# Fitting a nanobody to a reductase C-terminal domain

How do you cover a surface where greasy side chains sit among charges and exposed loop backbone? Burying the greasy parts generally pays, but any polar group stripped of water needs a new partner. That is the problem posed by this target, a reductase C-terminal domain-containing protein from a Gammaproteobacteria bacterium. Every structure and binding outcome here is computed rather than measured.

Target: MPWFWSDQFDLKLVIVGVSHGYDTVILRGAPASRSFSACYLRGGELIAIDTVNAPKDQMAARKLIAAHVRPSPDKLADPAIPLKDTF

Starting nanobody: QVQLQESGGGLVQAGGSLRLSCAASGSTSNIRYMGWYRQAPGKEREFVATINSGGVAIYADSVKGRFTISRDNAKNTVYLQMNSLKPEDTAVYYCAVLVSKNPYGGYLYAYWGQGTQVTVSS

In silico complex, binder last:
């Protein structure tokens, strides 16, 4: 039964990019709040993002992955800083 | 196609522990999340815990501090360590995996196991 994650579990999960080969994961927000993003880095490059109930990060994610950005880890970890302003 | 095999369920007294395992086989290269859901008789299936490929775990409030989820990416296996079990934890526990079919984003597809019974007696 090929279903995607949906409102059934109050988690809106969207992923962008391929996480294989990551060396670092940086969180924006807290998983306990069920509103966060997990950012996968490889050699400083943002290669993948999971967004969980994080519509602003979700909207930005594909452009940043496609642009091969190298965000500052400290800015990336601060959910108050929009993703576009982290690199 | 992903096939899931759960194990580790059973009968345990309140306060006891169980460890569930779920091994994924088949087309496993794009599994992003592995997790556990449960369904008690007469209730809807509910989220228990999930863990992404980077090791980030999310828990339902009802199990935080008692349950620990972990995964072995090399074996495509997810585990749920359940401690301090209560009669309210009695349910069929389902393994589920979320697979990405588009490496540039998109929707995830869920594959479900057959379930394993956990019964906690008072």
């Amino acid at each position: 039964m090929p279903w995607f994650w949906s409102d059934q579990f109050d988690l809106k999960l969207v992923i962008v990019g391929v996480s294989h080969g990551y060396d670092t994961v940086i969180l924006r927000g807290a998983p306990a709040s069920r509103s966060f993003s997990a950012c996968y880095l490889r050699g400083g490059e943002l290669i993948a993002i999971d967004t969980v109930n994080a519509p602003k990060d979700q909207m930005a994610a594909r452009k940043l992955i496609a642009a091969h950005v190298r965000p500052s880890p400290d800015k990336l970890a601060d959910p108050a800083i929009p993703l576009k302003d982290t690199f | 196609q992903v096939q899931l095999q759960e194990s580790g369920g059973g009968l345990v007294q309140a306060g006891g522990s169980l460890r569930l395992s779920c091994a994924a086989s088949g087309s496993t290269s794009n599994i992003r999340y592995m997790g556990w859901y449960r369904q008690a008789p007469g209730k809807e299936r509910e989220f228990v815990a999930t863990i992404n490929s980077g090791g980030v775990a999310i828990y339902a409030d009802s199990v935080k501090g008692r349950f620990t989820i972990s995964r072995d990416n090399a074996k495509n296996t997810v585990y749920l360590q359940m401690n301090s079990l209560k009669p309210e934890d009695t349910a069929v526990y389902y393994c589920a995996v979320l697979v990405s079919k588009n490496p540039y984003g998109g929707y995830l597809y869920a594959y479900w196991g057959q379930g394993t019974q956990v019964t906690v007696s008072s």

Numbering is sequential along each chain, with no antibody scheme. Mutations are always on the binder, and each trial is built on and compared with the incumbent, the best design so far.

## Across the three CDR loops

In trial 1, predicted binding drops with A110->I in CDR3. Neither the starting design nor the variant settles into a reliable pose, so there are no contacts to explain why.

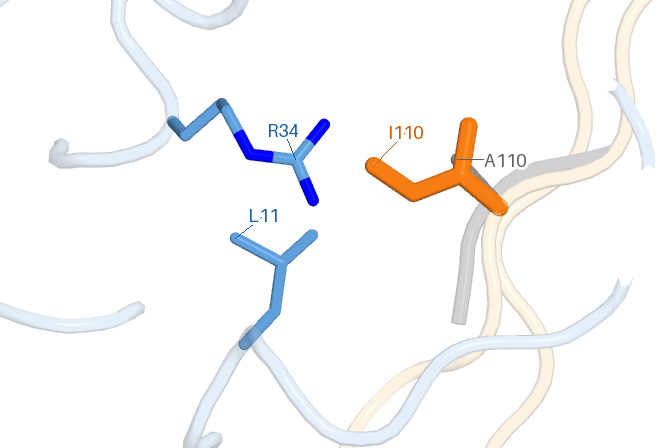
A110->I near target L11 and R34, with the old binder overlaid on the new pose, the old side chain gray, the new one orange and target residues blue. Each close-up shows one of several predicted models, with close polar atoms joined by dashes; only those that persist from model to model count as bonds in the text.

Trial 2 models R32->H/N52->L/Y107->I, one mutation per CDR, and it appears to leave binding about the same. The binder's placement remains uncertain, so this tie says little about what these positions need.

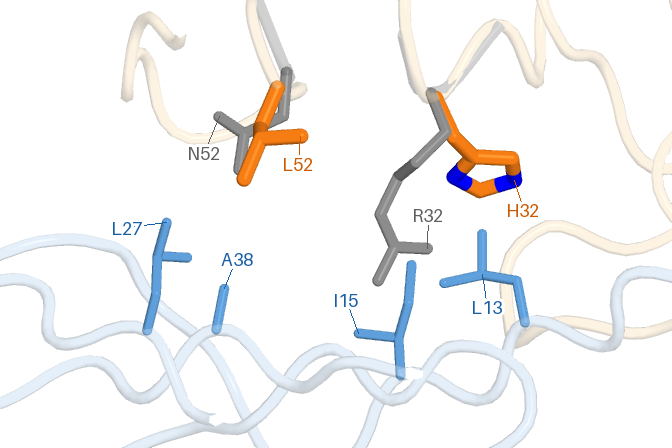
R32->H/N52->L near target L13, I15, L27 and A38, with the old binder overlaid on the new pose.

Binding-wise, the Y33->N/A57->F/Y109->R variant of trial 3 is predicted to be essentially unchanged. Binder N33 in CDR1 only grazes target I15, binder F57 in CDR2 brushes target P31, and binder R109 in CDR3 finds no lasting partner. The starting design remains the incumbent.

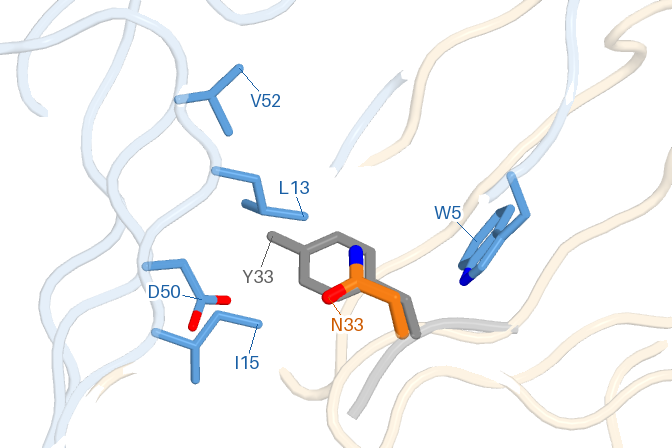
Y33->N with target W5, L13, I15, D50 and V52.

Trial 4 evaluates V56->L/S100->N/L108->M, spanning CDR2 and CDR3, and the computed call is unfavorable. With no trustworthy pose before or after, the loss cannot be traced to any contact or single mutation.

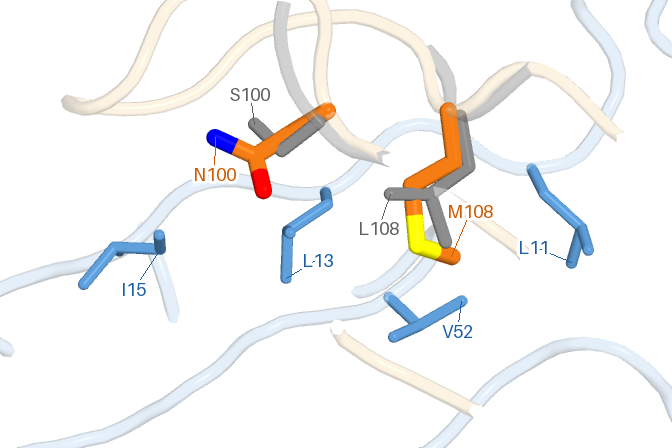
S100->N/L108->M near target L11, L13, I15 and V52, with the old binder overlaid on the new pose.

## CDR1 and CDR2 against the target's loops and strands

Trial 5 puts N30->D on the binder, and predicted affinity increases greatly. A defined pose emerges, in which this CDR1 aspartate rests against target V18 and hydrogen bonds to the backbone and side chain of target S19. A carboxylate is a good acceptor for backbone NH and hydroxyl groups, so it plausibly anchors CDR1 on this loop. The variant becomes the incumbent.

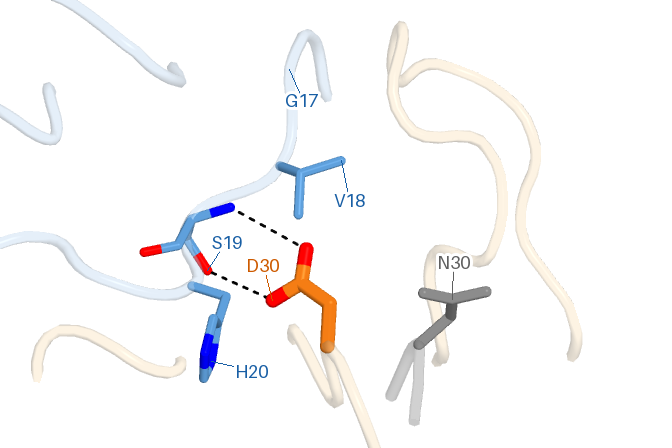
N30->D beside target G17, V18, S19 and H20.

Given R32->K/V56->K in trial 6, predicted binding drops sharply, and the pose becomes unreliable. In the incumbent, binder R32 forms a salt bridge with target D50 and hydrogen bonds to the backbone of target V16, G17 and I49. Binder V56 sits on a hydrophobic patch of target L27, P31 and F36. Lysine could disrupt either site, and this trial cannot separate them.

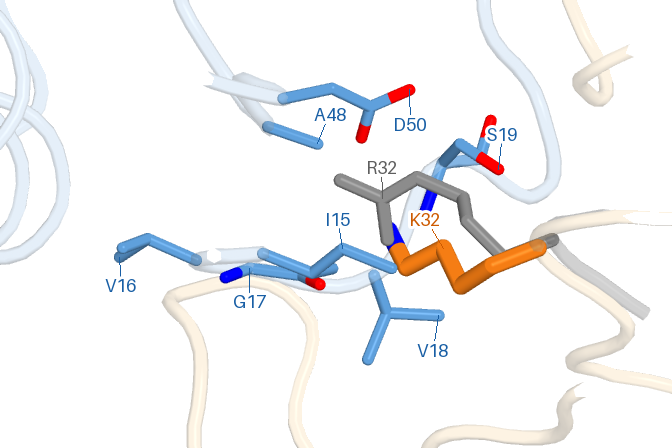
R32->K overlaid on the earlier pose, among target I15, V16, G17, S19 and D50.

Trial 7 models T50->F in CDR2, and it appears to impair binding severely. The threonine lies against target F4, whereas the variant has no dependable pose. Pairing aromatic rings sounds attractive, but there may be no room for another one here.

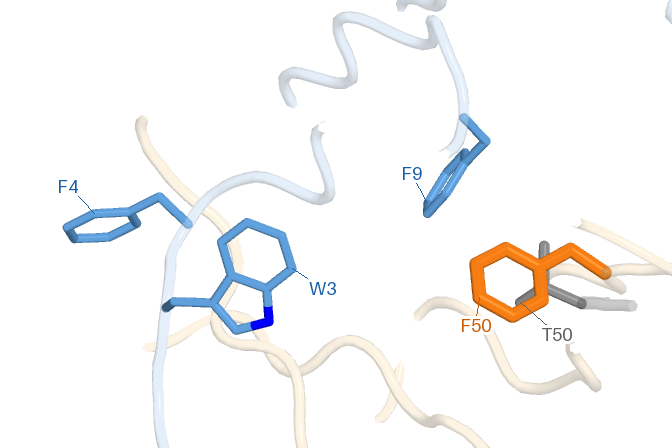
T50->F near target W3, F4 and F9.

## CDR3, the target's N-terminus and its helix

Binding-wise, the L98->I variant of trial 8 is predicted to be improved. This CDR3 side chain shifts from target W3 to target F4, while binder T50 gives up its own contact with that ring. Isoleucine has the same volume but branches nearer the backbone, which suggests a better fit of shape. The mutation is carried forward.

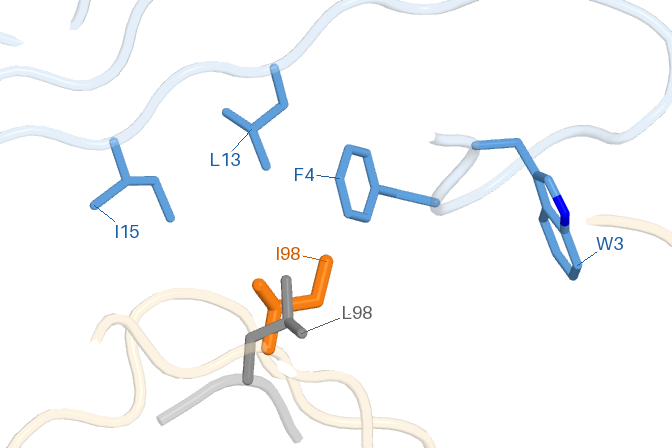
L98->I with target W3, F4, L13 and I15.

Trial 9 evaluates Y104->W, and the computed call is neutral. The tyrosine touches target A66 and makes a backbone hydrogen bond to target R62. Tryptophan covers target I65 and A66 but lacks that bond, and binder L108 leaves target L13. The gains and losses may cancel, and the tyrosine stays.

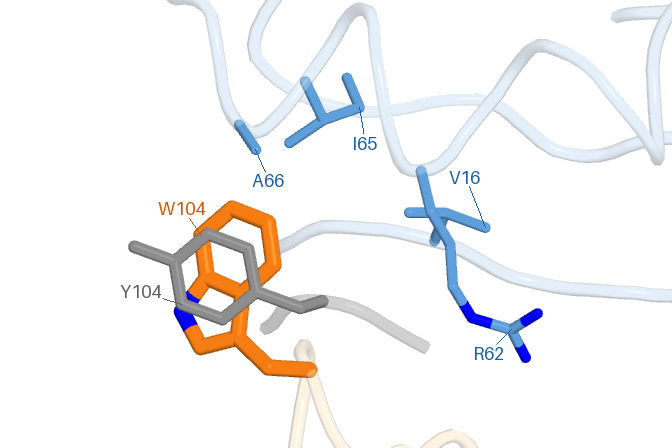
Y104->W with target V16, R62, I65 and A66.

With A110->G in trial 10, predicted affinity roughly matches the incumbent's. Neither residue consistently touches the target. Elsewhere, binder S100 gains a hydrogen bond to the backbone of target G17 and binder W112 meets target F4, while binder L108 loses target L13. The mutation is not kept.

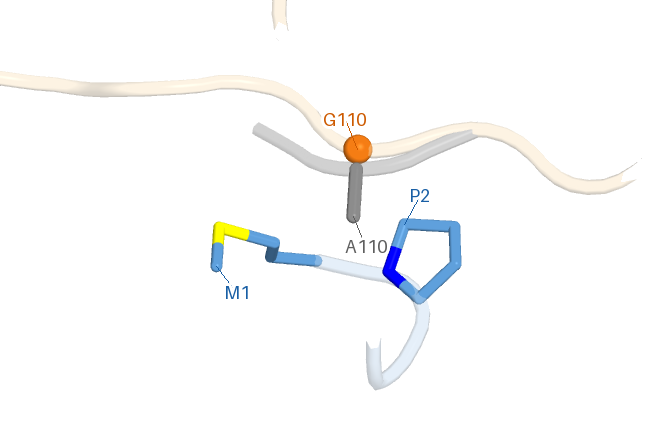
A110->G near target M1 and P2.

## Around target S19 and D50

In trial 11, predicted binding falls steeply with R32->K alone, and no reliable pose remains. The arginine nestles against target I15, S19 and Y40 while bonding to target D50 and the surrounding backbone. Lysine keeps the charge, so the site probably needs the flat guanidinium group, which donates hydrogen bonds in several directions. This mutation could account for trial 6, leaving the effect of V56->K unknown.

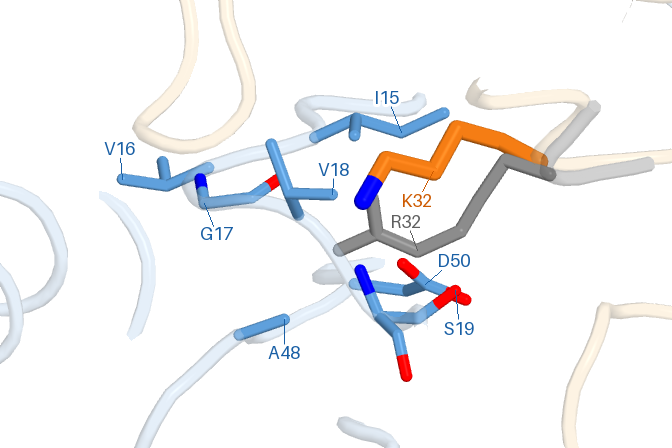
R32->K overlaid on the earlier pose, with target I15, V16, G17, S19 and D50.

Trial 12 models the reversion D30->N, and it appears to impair binding. Asparagine only skims target V18 and loses the hydrogen bonds to target S19. Since the two side chains are nearly the same size, this supports the idea that the loop prefers a charged acceptor.

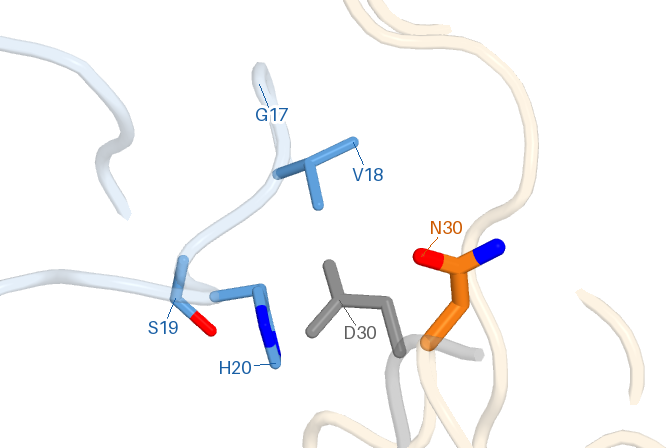
D30->N beside target G17, V18, S19 and H20.

Binding-wise, the S53->G variant of trial 13 is predicted to be badly impaired. This CDR2 position keeps its backbone hydrogen bond to target Y22, but the bond to target S19 goes with the hydroxyl. Binder D30 also loses its hold on target V18 and S19, so the two CDRs seem to support one shared polar network.

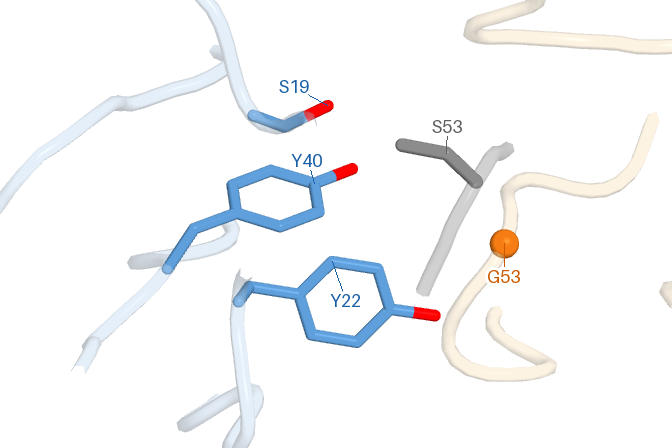
S53->G with target S19, Y22 and Y40.

Trial 14 evaluates Y33->H in CDR1, and the computed call is unfavorable. Tyrosine lies against target W5, L13, I15 and D50, and hydrogen bonds to that aspartate. Histidine keeps the bond but packs against only target L13 and I15. New contacts elsewhere, including binder F47 with target L11 and binder I58 with target V52, apparently do not make up for the smaller, more polar ring.

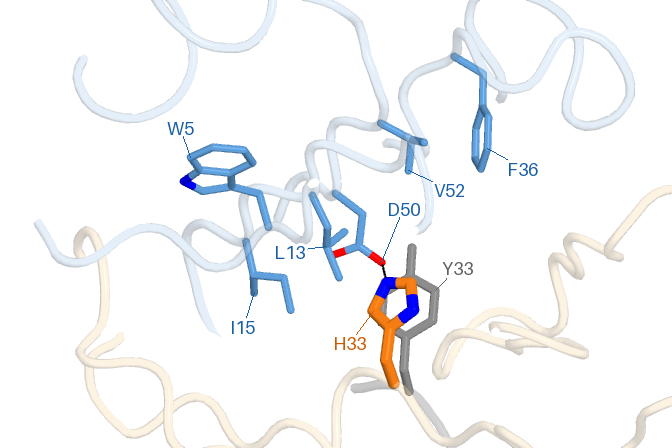
Y33->H among target W5, L13, I15, F36, D50 and V52.

## The rim and the loop around target H20

Trial 15 puts S29->G/Y59->F/Y109->E on the binder, and predicted affinity increases. Binder position 29 still just brushes target H20, position 59 keeps its backbone hydrogen bond to target R34, and position 109 still has no stable partner. The contacts do not explain the gain, and all three mutations join the incumbent together.

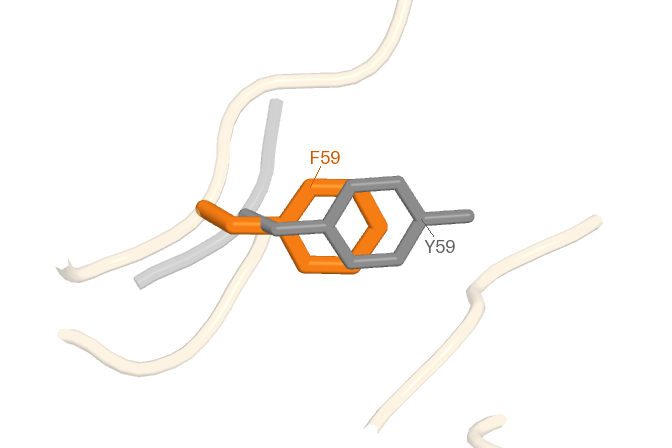
Y59->F, with no target residue close enough to be drawn.

Given D30->L/G54->M in trial 16, predicted binding drops heavily, and the pose is no longer defined. Leucine cannot reproduce the aspartate's hydrogen bonds to target S19. Binder G54 in CDR2 lies just within reach of target Y22, V25 and Y40, where methionine might crowd the interface. Either mutation, or both, could be responsible.

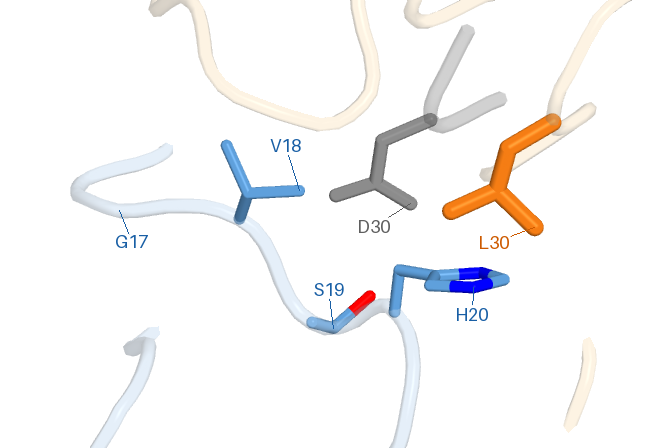
D30->L beside target G17, V18, S19 and H20.

## The strand face around target L13, I15 and Y40

Trial 17 models Y33->R, and it appears to weaken binding greatly. Target D50 is nearby, yet no new salt bridge forms. The tyrosine's packing and hydrogen bond give way to glancing contacts with target L13, F36, D50 and V52, and binder R32 slips off target Y40. A flexible cation probably suits this largely hydrophobic spot poorly, especially beside another arginine.

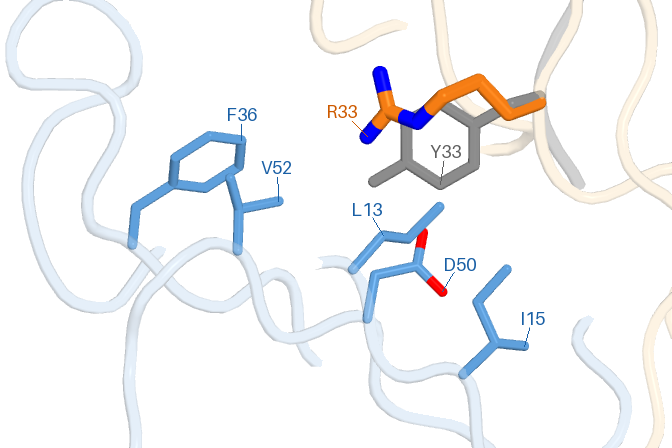
Y33->R among target L13, I15, F36, D50 and V52.

Binding-wise, the Y33->F/G105->H variant of trial 18 is predicted to be improved. Phenylalanine keeps the packing on target L13, I15 and D50 without the hydrogen bond. In CDR3, glycine's faint contacts with target I15, V16 and R62 disappear, and histidine makes no steady ones. Binder S53 and G54 now engage target Y40, while binder R32 loses its packing on target Y40 and D50. Both mutations are kept, though neither can be credited alone.

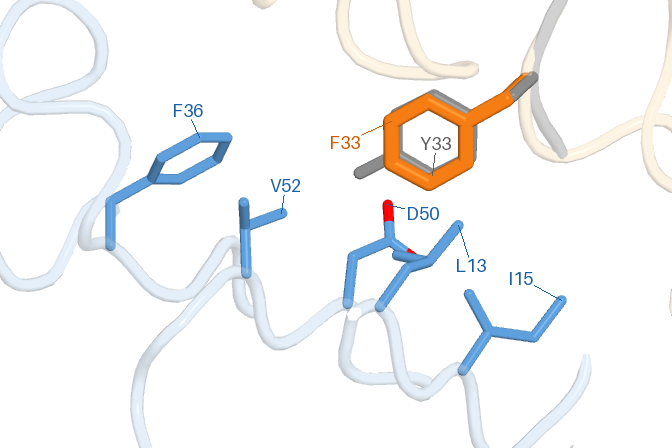
Y33->F among target L13, I15, F36, D50 and V52.

Trial 19 evaluates F33->Y/S53->I, and the computed call is strongly unfavorable. Tyrosine regains its hydrogen bond to target D50, while isoleucine presses on target Y22 and Y40 and cannot bond to target S19. Hydrogen bonds from binder R32 to target I49 and from binder G54 to target Y40 also vanish. Trial 13 makes the missing serine the likelier cause, although it is not isolated here.

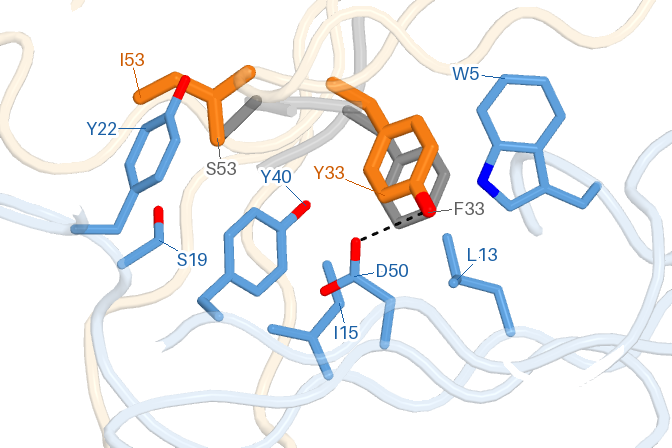
F33->Y/S53->I with target L13, I15, S19, Y22, Y40 and D50.

## The whole interface

The best design is the one from trial 18, carrying S29->G/N30->D/Y33->F/Y59->F/L98->I/G105->H/Y109->E. Its interface is modelled with confidence, and its predicted binding is far better than that of the starting nanobody.

Final sequence: QVQLQESGGGLVQAGGSLRLSCAASGSTGDIRFMGWYRQAPGKEREFVATINSGGVAIFADSVKGRFTISRDNAKNTVYLQMNSLKPEDTAVYYCAVIVSKNPYHGYLEAYWGQGTQVTVSS

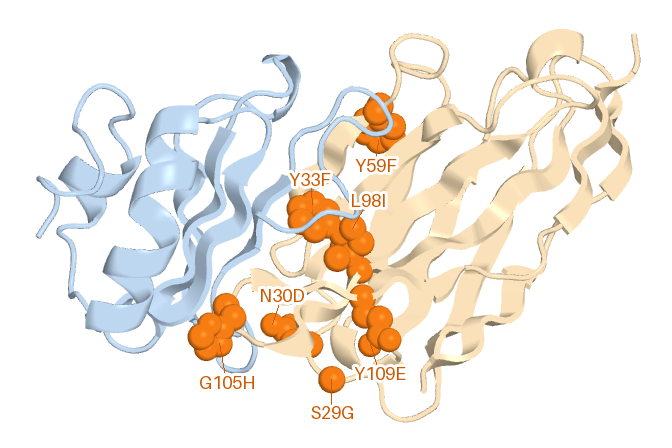
The final complex, with the target pale blue, the binder pale orange and side chains that differ from the start as orange spheres.

Above all, the predictions favor a precise polar network. They call for aspartate at binder position 30 and serine at 53, both bonding to target S19, and arginine at binder position 32, linking target D50 with nearby backbone. Binder N52 adds hydrogen bonds to target Y40 and D50, though it is never tested alone.

Beside that network, they favor hydrophobic side chains of fitting shape. Binder position 33 does best with a six-membered aromatic ring over target L13 and I15, and the hydroxyl appears dispensable. Binder position 98 prefers isoleucine to leucine, ending up against target F4, W5 and L13. The model also places binder V56 and I58 around target F36, and the binder's framework aromatics Y37, F47 and W112 on the target's N-terminal rings, although their individual contributions are unknown.

The predictions argue against extra bulk at binder position 50, histidine or arginine at 33, and removal of the hydroxyl at 53. They also warn against swaps that merely look conservative, such as lysine at 32 or asparagine at 30, because this site seems to need both the charge and the hydrogen-bond geometry to match.